A binder for this bacterial addiction module antitoxin faces a mixed surface. The largely helical site sets nonpolar and aromatic side chains beside several acidic ones and an arginine. Burying nonpolar groups is favorable, but stripping water from neighboring charges has a cost.

The target sequence is: MTAPSKTFDFQDRDNLLRDPEQASIYLAECLEDGDMELFQEALRNVAKAQIGGVRAVAEQAHLSRENLYRALSKNGKPQLETVSKMLSALGLKFTVTPAHR

The starting binder is a nanobody (VHH): QLQLVESGGGLVQAGGSLRLSCTASGSTFGMGWFRQGPGKEREFVAYIYVRTGKTYYADSVKGRFTISRDNAKNTLYLQMNSLKSEDTAVYYCAAGEDFNFEFSVWGKGTRVTVSS

A model of the two together, with the target as the first chain:
Amino acid sequence: MTAPSKTFDFQDRDNLLRDPEQASIYLAECLEDGDMELFQEALRNVAKAQIGGVRAVAEQAHLSRENLYRALSKNGKPQLETVSKMLSALGLKFTVTPAHR
Amino acid sequence: QLQLVESGGGLVQAGGSLRLSCTASGSTFGMGWFRQGPGKEREFVAYIYVRTGKTYYADSVKGRFTISRDNAKNTLYLQMNSLKSEDTAVYYCAAGEDFNFEFSVWGKGTRVTVSS
Repeated sequence: MTAPSKTFDFQDRDNLLRDPEQASIYLAECLEDGDMELFQEALRNVAKAQIGGVRAVAEQAHLSRENLYRALSKNGKPQLETVSKMLSALGLKFTVTPAHR
Repeated sequence: QLQLVESGGGLVQAGGSLRLSCTASGSTFGMGWFRQGPGKEREFVAYIYVRTGKTYYADSVKGRFTISRDNAKNTLYLQMNSLKSEDTAVYYCAAGEDFNFEFSVWGKGTRVTVSS
């Protein structure tokens, strides 16, 4: 039996984005058209929403706080490995699927 | 400016069905339905992500309501089945101008009354 997920609640974005399933859907929506700047801002929003904030994400990802803040900045260009570590800290992972026909 | 126009509200017997429509005059990141019952605060009903089409529902309407969108017509729908008296409310269409779930644009609302 599946416990009820924390529901979609537009008044509590941070609580929504703490649910890994909801965070993955939000990130996928922002990446759908290949908009990497939007995806990076979305990833920043997910990290900020976590209990303990960006600091906790940095600790879990084994990244310095300076590196994480720089990677999440508007003009940041994080390496793929850095993004992967951040996703893992958020309970997420990359997957690759065929493009839409 | 983005404008939202709802239609389809009316009087319906408990157990019945009704379909609401909302036409948007421009592009959005996501759209949703909200409702406000007599003496109550406005509450979330359903949401759809425009790009992926992923949908979400309030627990009180899951399995009874279906949100959908016709991208060619820029029209959002809410199919409401198995209606209950507690579904009586003014239903509002809302849209966000960005991915932050901030609903900055709202329709005028359409009234749904469910009689027992």

None of these binders has been made or tested, so all structures and binding effects are predictions. Numbering runs sequentially along each chain, not by an antibody scheme. Every change is in the binder, and each variant is built on and compared with the template, the best design so far.

## Positions 47, 49 and 54

Binder Y47 touches target F8, Y49 lies against target I25 and E29, and K54 also meets I25. What follows from Y to L at position 47, Y to H at position 49 and K to M at position 54?

Computed binding goes down sharply. No reliable pose emerges, so contacts cannot show which change is responsible.

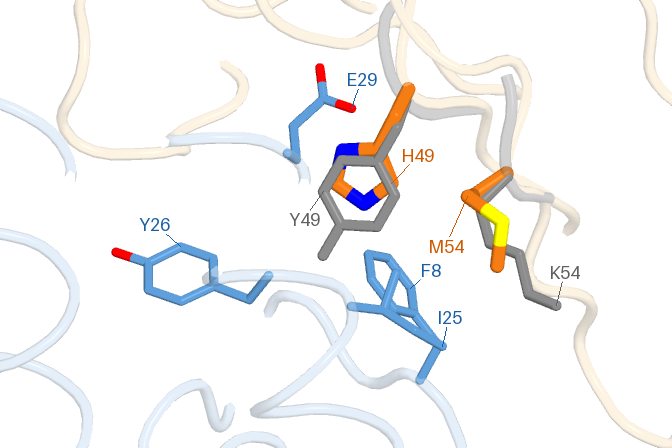
Y to H at position 49 and K to M at position 54 are overlaid on the template's pose, with old side chains gray, new ones orange and target F8, I25, Y26 and E29 blue. Only one of the repeated predictions is pictured each time, with dashes for its possible hydrogen bonds; the text counts only contacts that most of the models share.

## A larger ring at 49

Does Y to W at position 49 suit the tyrosine's place against target I25 and E29?

This variant is predicted to bind worse. Its placement is uncertain, but the bulkier indole may not fit there.

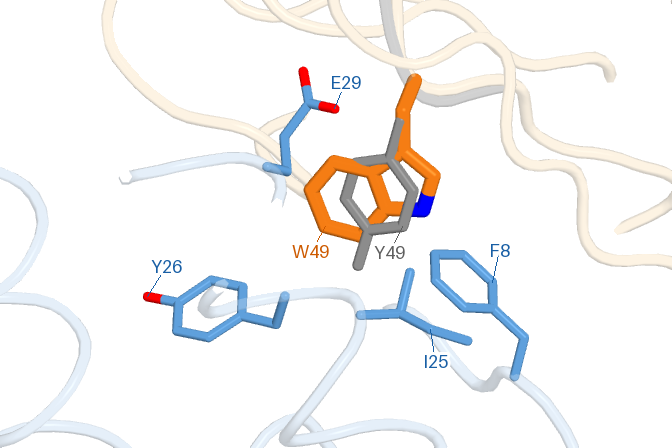
Y to W at position 49 is overlaid on the template's pose near target I25, Y26 and E29.

## Positions 49 and 52

Like Y49, binder T52 touches target E29, and it adds hydrogen bonds to E29 and packing against target E32. What do Y to F at position 49 and T to S at position 52 do?

They are predicted to impair binding severely, and leave no dependable pose. Only a hydroxyl and a methyl are removed, suggesting that one or both matter around E29.

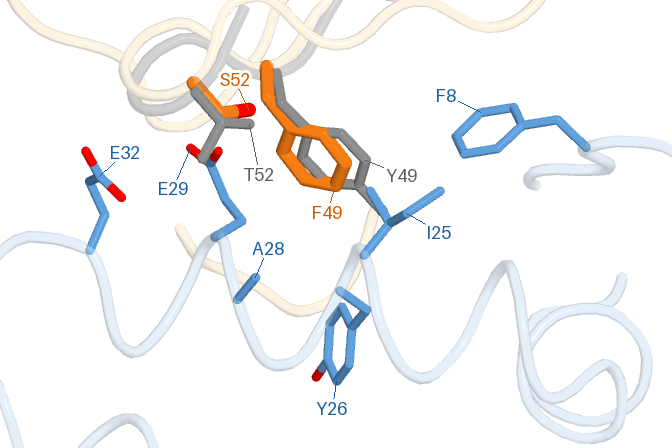
Y to F at position 49 and T to S at position 52 are overlaid on the template's pose near target I25, E29 and E32.

## Position 47 alone

With binder Y47 resting on target F8, how does Y to L at position 47 fare by itself?

Computed binding stays about level. L47 makes no lasting target contact, so the ring seems dispensable, and the first variant's loss probably involves position 49 or 54.

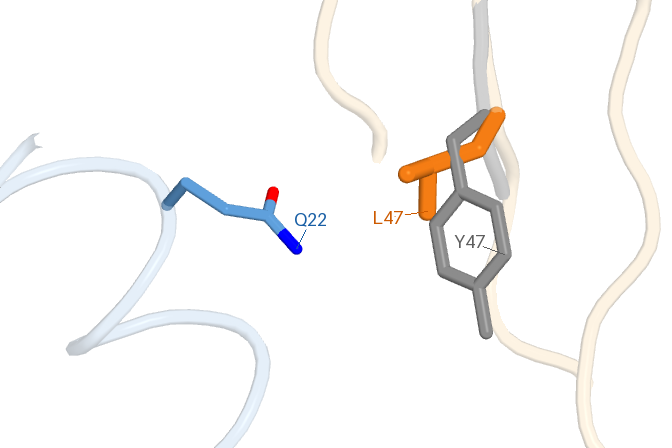
Y to L at position 47 appears near target Q22, with the template laid onto the new pose.

## Two basic residues

Binder R51 forms a salt bridge with target D33, hydrogen-bonds to target E29 and C30, and touches E32, while binder K54 meets target I25. What about R to K at position 51 with K to G at position 54?

The variant is predicted to bind better and becomes the template. K51 keeps the salt bridge and the backbone bond to E29, loses the C30 bond and now packs against D33 too. G54 only grazes I25. Lysine may fit the acidic patch better, or glycine may relax the loop; the effects are not separated.

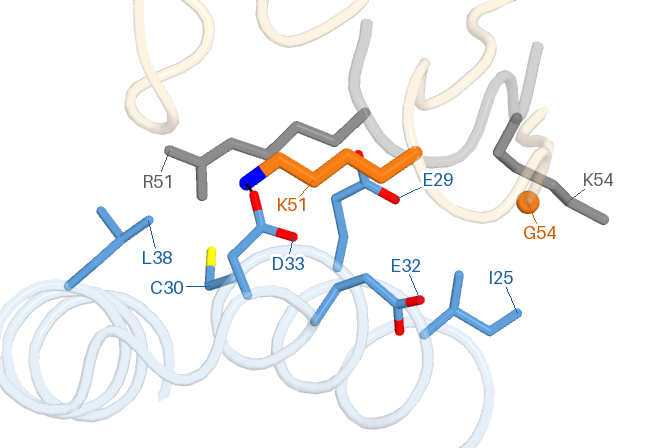
R to K at position 51 and K to G at position 54 are shown with target I25, E29, E32 and D33.

## Position 50

Binder V50 makes a backbone hydrogen bond to target E29. Does V to S at position 50 matter?

By the score, the two are about equal. S50 keeps the bond, which probably needs no particular side chain.

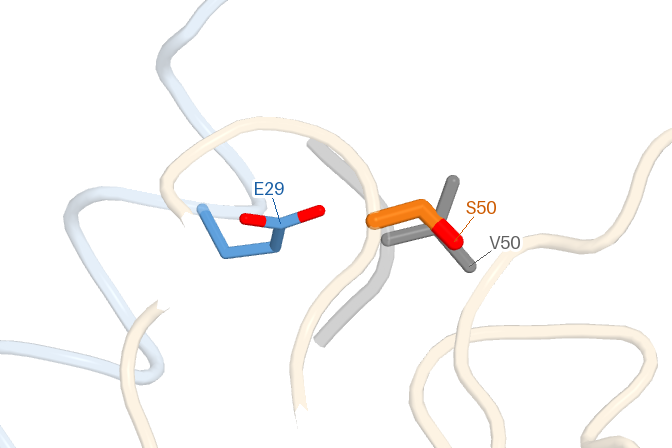
V to S at position 50 is shown beside target E29.

## Positions 50, 51 and 99

Binder V50 bonds to target E29, and K51 pairs with target D33. Binder F99 nestles among target Y26, C30, L38, E41 and A42. How do V to T at position 50, K to R at position 51 and F to P at position 99 fare?

Predicted binding is much the same. T50 scarcely reaches E29, R51 keeps the salt bridge, and P99 loses C30 and A42. A new hydrogen bond from binder N100 to target E41 may offset the losses.

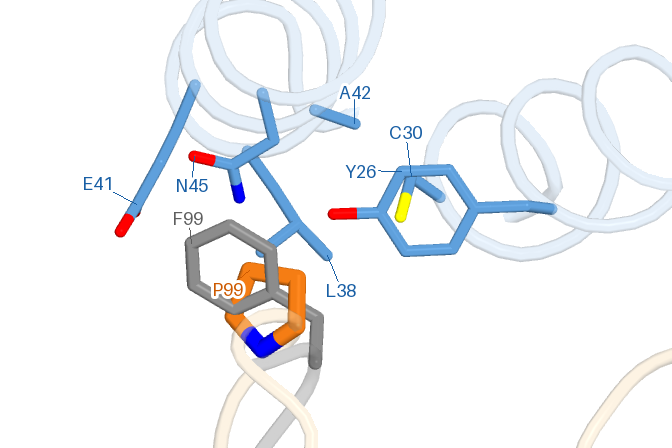
F to P at position 99 is shown among target Y26, C30, L38, E41 and A42.

## The same trio with serine

From the same contacts at target E29, D33 and the Y26 patch, what follows from V to S at position 50, K to R at position 51 and F to P at position 99?

Computed binding again hardly moves, and the template stands. S50 retains the E29 bond, while the salt bridge, reduced proline packing and N100 bond to E41 recur. Serine and threonine seem interchangeable here.

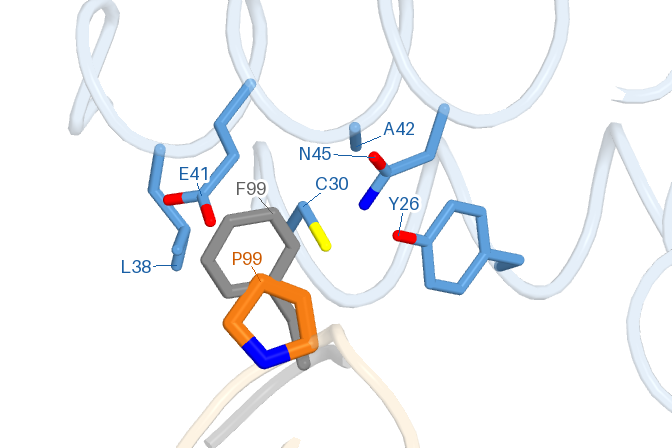
F to P at position 99 appears with target Y26, L38, E41 and N45.

## Positions 51, 55 and 103

Binder K51 pairs with target D33, T55 makes a backbone bond to target Q22, and F103 touches target F8. What comes of K to D at position 51, T to Y at position 55 and F to V at position 103?

The variant is far inferior by the score and cannot be placed reliably. Aspartate would plausibly be repelled by target E29, E32 and D33, though the other changes may contribute.

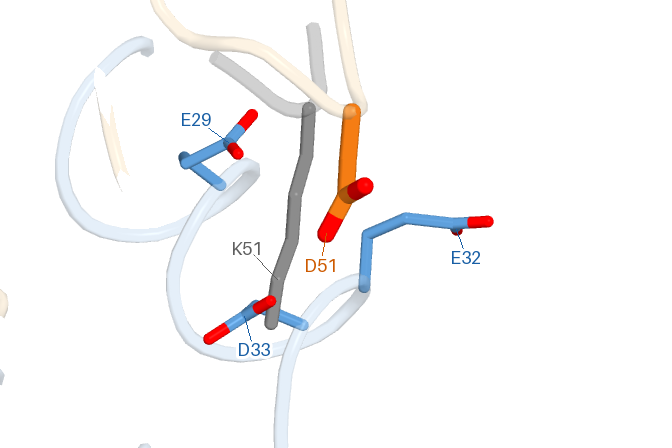
K to D at position 51 is shown with target E29, E32 and D33.

## An acid at 100

Binder N100 hydrogen-bonds to target N45. What does N to D at position 100 do?

It leaves computed binding about where it is. D100 loses that bond and only brushes target R13, so the N45 bond appears to count for little.

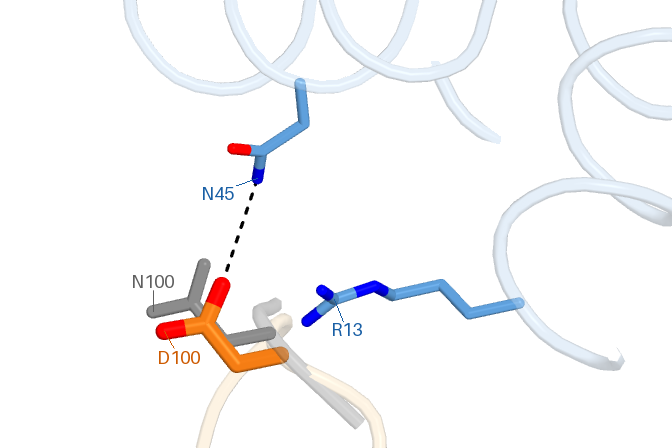
N to D at position 100 is shown with target R13 and N45.

## Position 101

Binder F101 sits against target F8, R13, L16 and Y26. How does F to L at position 101 compare?

It is predicted to improve binding and is carried forward. L101 keeps R13 and Y26 and trades F8 and L16 for target L17. Binder F29 gains packing on target Y26, while binder F99 stops packing on Y26 and C30. The smaller, branched side chain may let the interface settle differently.

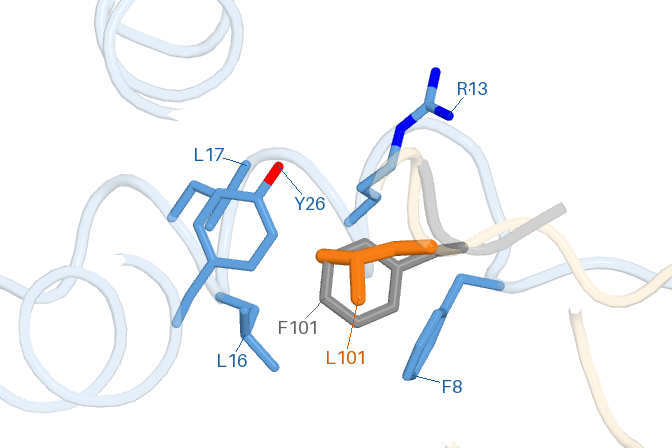
F to L at position 101 is shown among target F8, R13, L16, L17 and Y26.

## Positions 29 and 52

Binder F29 covers target Y26, E29 and C30, and binder T52 bonds to E29 and touches target E32. What happens with F to M at position 29 and T to H at position 52?

Computed binding goes down steeply. M29 makes only glancing contact with E29. H52 lies against target A28 and E29 and keeps the backbone bond, but loses the side-chain bond and E32. Lost ring packing, the missing hydroxyl or both could explain the fall.

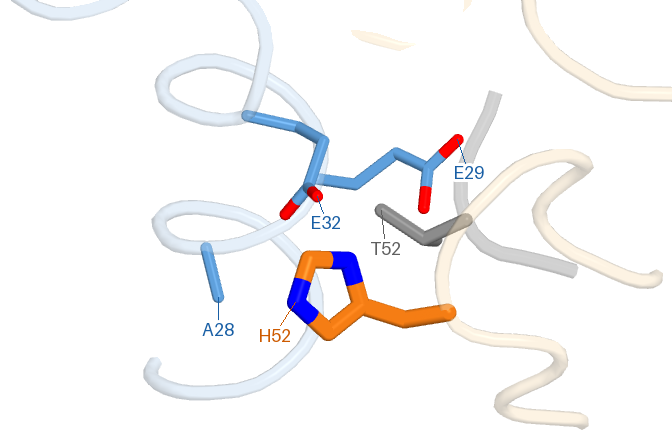
T to H at position 52 is shown with target A28, E29 and E32.

## Positions 99 and 100

Binder F99 touches target L38, E41 and A42, and N100 bonds to target R13 and N45. What about F to N at position 99 with N to T at position 100?

This pair is predicted to bind about as well as the template. N99 contacts target Y26 and L38, and the N45 bond goes. Backbone bonds to Y26 and R13 persist, which may explain the tolerance.

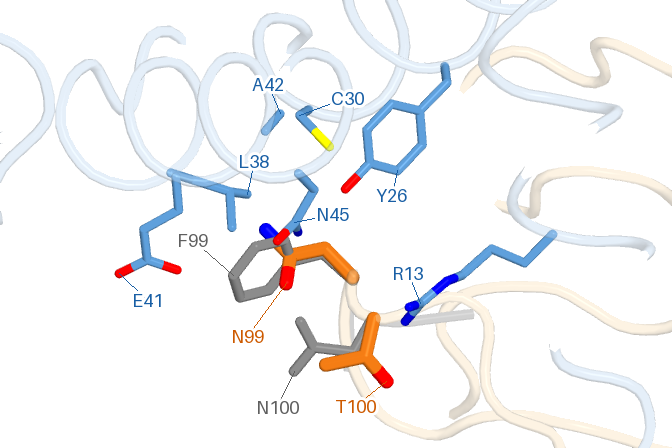
F to N at position 99 and N to T at position 100 appear with target R13, Y26, L38 and N45.

## A charge at 49

Binder Y49 now rests on target I25, Y26 and E29. How does Y to R at position 49 fare?

It is predicted to bind far worse, with no trustworthy pose. Arginine could in principle pair with E29, but probably cannot replace the ring's packing.

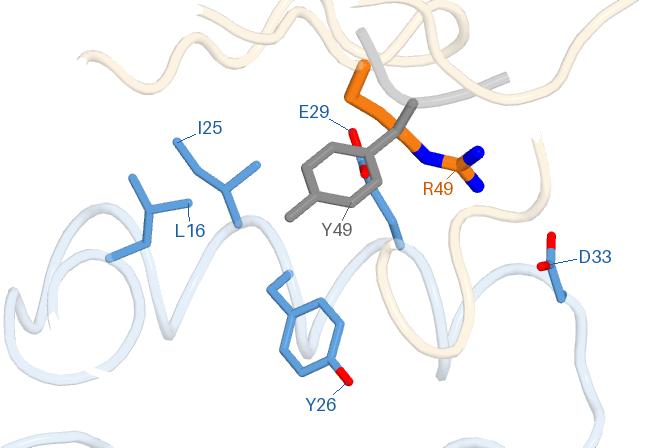
Y to R at position 49 is shown with target I25, Y26, E29 and D33.

## Three aromatic residues

Binder Y47 now lacks a stable contact, Y49 meets target I25, Y26 and E29, and F103 meets target F8. What follows from Y to F at position 47, Y to L at position 49 and F to H at position 103?

Together they are predicted to impair binding greatly, and the pose is unresolved. Losing Y49 is the likeliest cause given its earlier replacements, but it is not isolated.

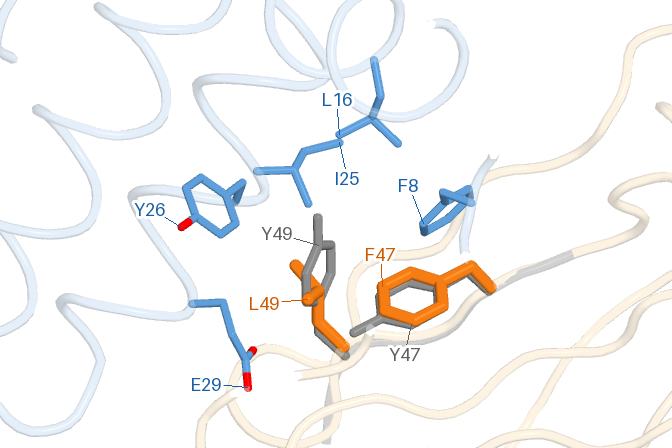
Y to L at position 49 and Y to F at position 47 are overlaid on the template's pose near target F8, I25, Y26 and E29.

## Position 55

Binder T55 now just skims target Q22 and I25. Does T to K at position 55 make a difference?

Computed binding is essentially unchanged. K55 only brushes Q22, and its charge apparently finds no partner.

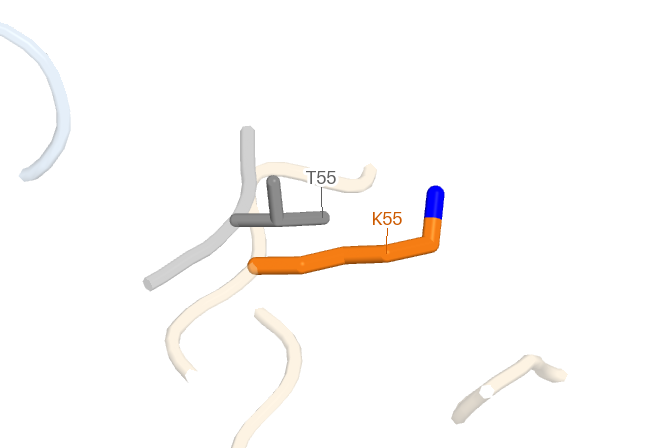
T to K at position 55 is shown, with no target residue near enough to draw.

## Positions 100 and 101

Binder N100 bonds to target R13 and N45, and L101 touches target R13, L17 and Y26. What do N to D at position 100 and L to M at position 101 do?

The variant is inferior by the score. D100 keeps only the backbone bond to R13, M101 swaps L17 for target L16, and binder F99 loses target A42. Methionine is the likelier cause, although aspartate's neutral result comes from an earlier template.

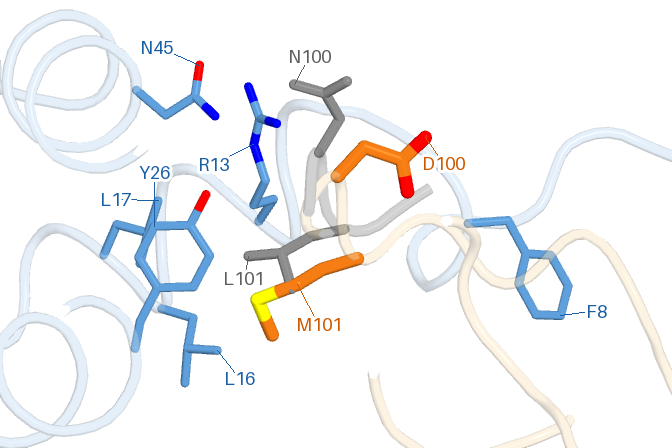
L to M at position 101 and N to D at position 100 appear with target R13, L16, L17, Y26 and N45.

## Positions 50, 98 and 99

Binder V50 bonds to target E29, D98 has no persistent contact, and F99 touches target L38, E41 and A42. What comes of V to S at position 50, D to T at position 98 and F to L at position 99?

Computed binding goes up, and all three changes are kept. L99 holds the old contacts and adds packing on target Y26 and C30. S50 keeps its bond, T98 still lacks a steady partner, and binder N100 loses its bond to target N45. Leucine may fit this patch better, and removing an acid near an acidic target may help, but neither is tried alone.

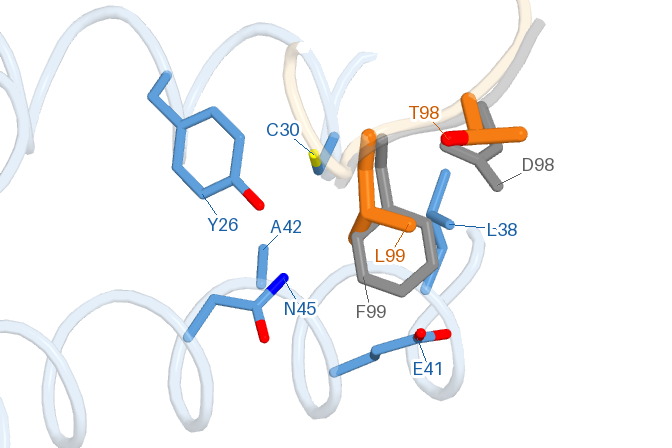
F to L at position 99 and D to T at position 98 appear with target Y26, C30, L38, E41 and A42.

## What the target wants

That variant is the best overall, with a confidently modelled interface, and is predicted to bind far better than the start. It carries S50, K51, G54, T98, L99 and L101.

Its sequence is: QLQLVESGGGLVQAGGSLRLSCTASGSTFGMGWFRQGPGKEREFVAYIYSKTGGTYYADSVKGRFTISRDNAKNTLYLQMNSLKSEDTAVYYCAAGETLNLEFSVWGKGTRVTVSS

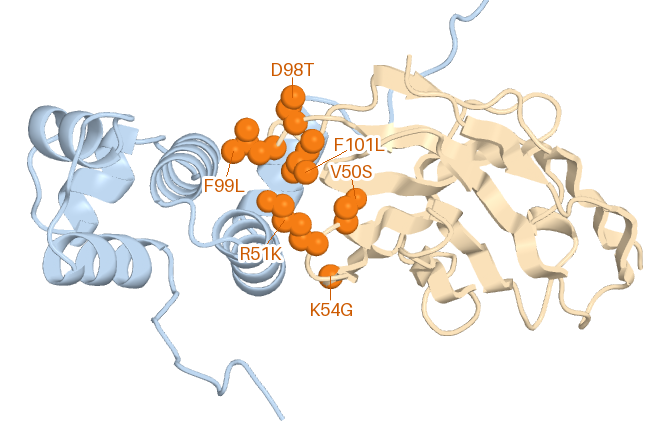
The final complex shows the target in pale blue and the binder in pale orange, with side chains that differ from the start as orange spheres.

At the acidic patch of target E29, E32 and D33, the predictions favor a positive side chain at binder position 51, threonine at 52, and backbone hydrogen bonds from positions 50 to 52. Around target Y26, they favor the rings of binder Y49 and F29, with leucine at 101 and, less certainly, at 99. Binder Y56 against target L16 and Q22, F103 against target F8, and a backbone bond from position 100 to target R13 complete the interface.

Binder positions 47, 50, 55, 99 and 100 tolerate some variation. The predictions argue most consistently against replacing Y49. Combined changes also caution, with less certainty, against an acid at 51 and against giving up F29, T52 or F103.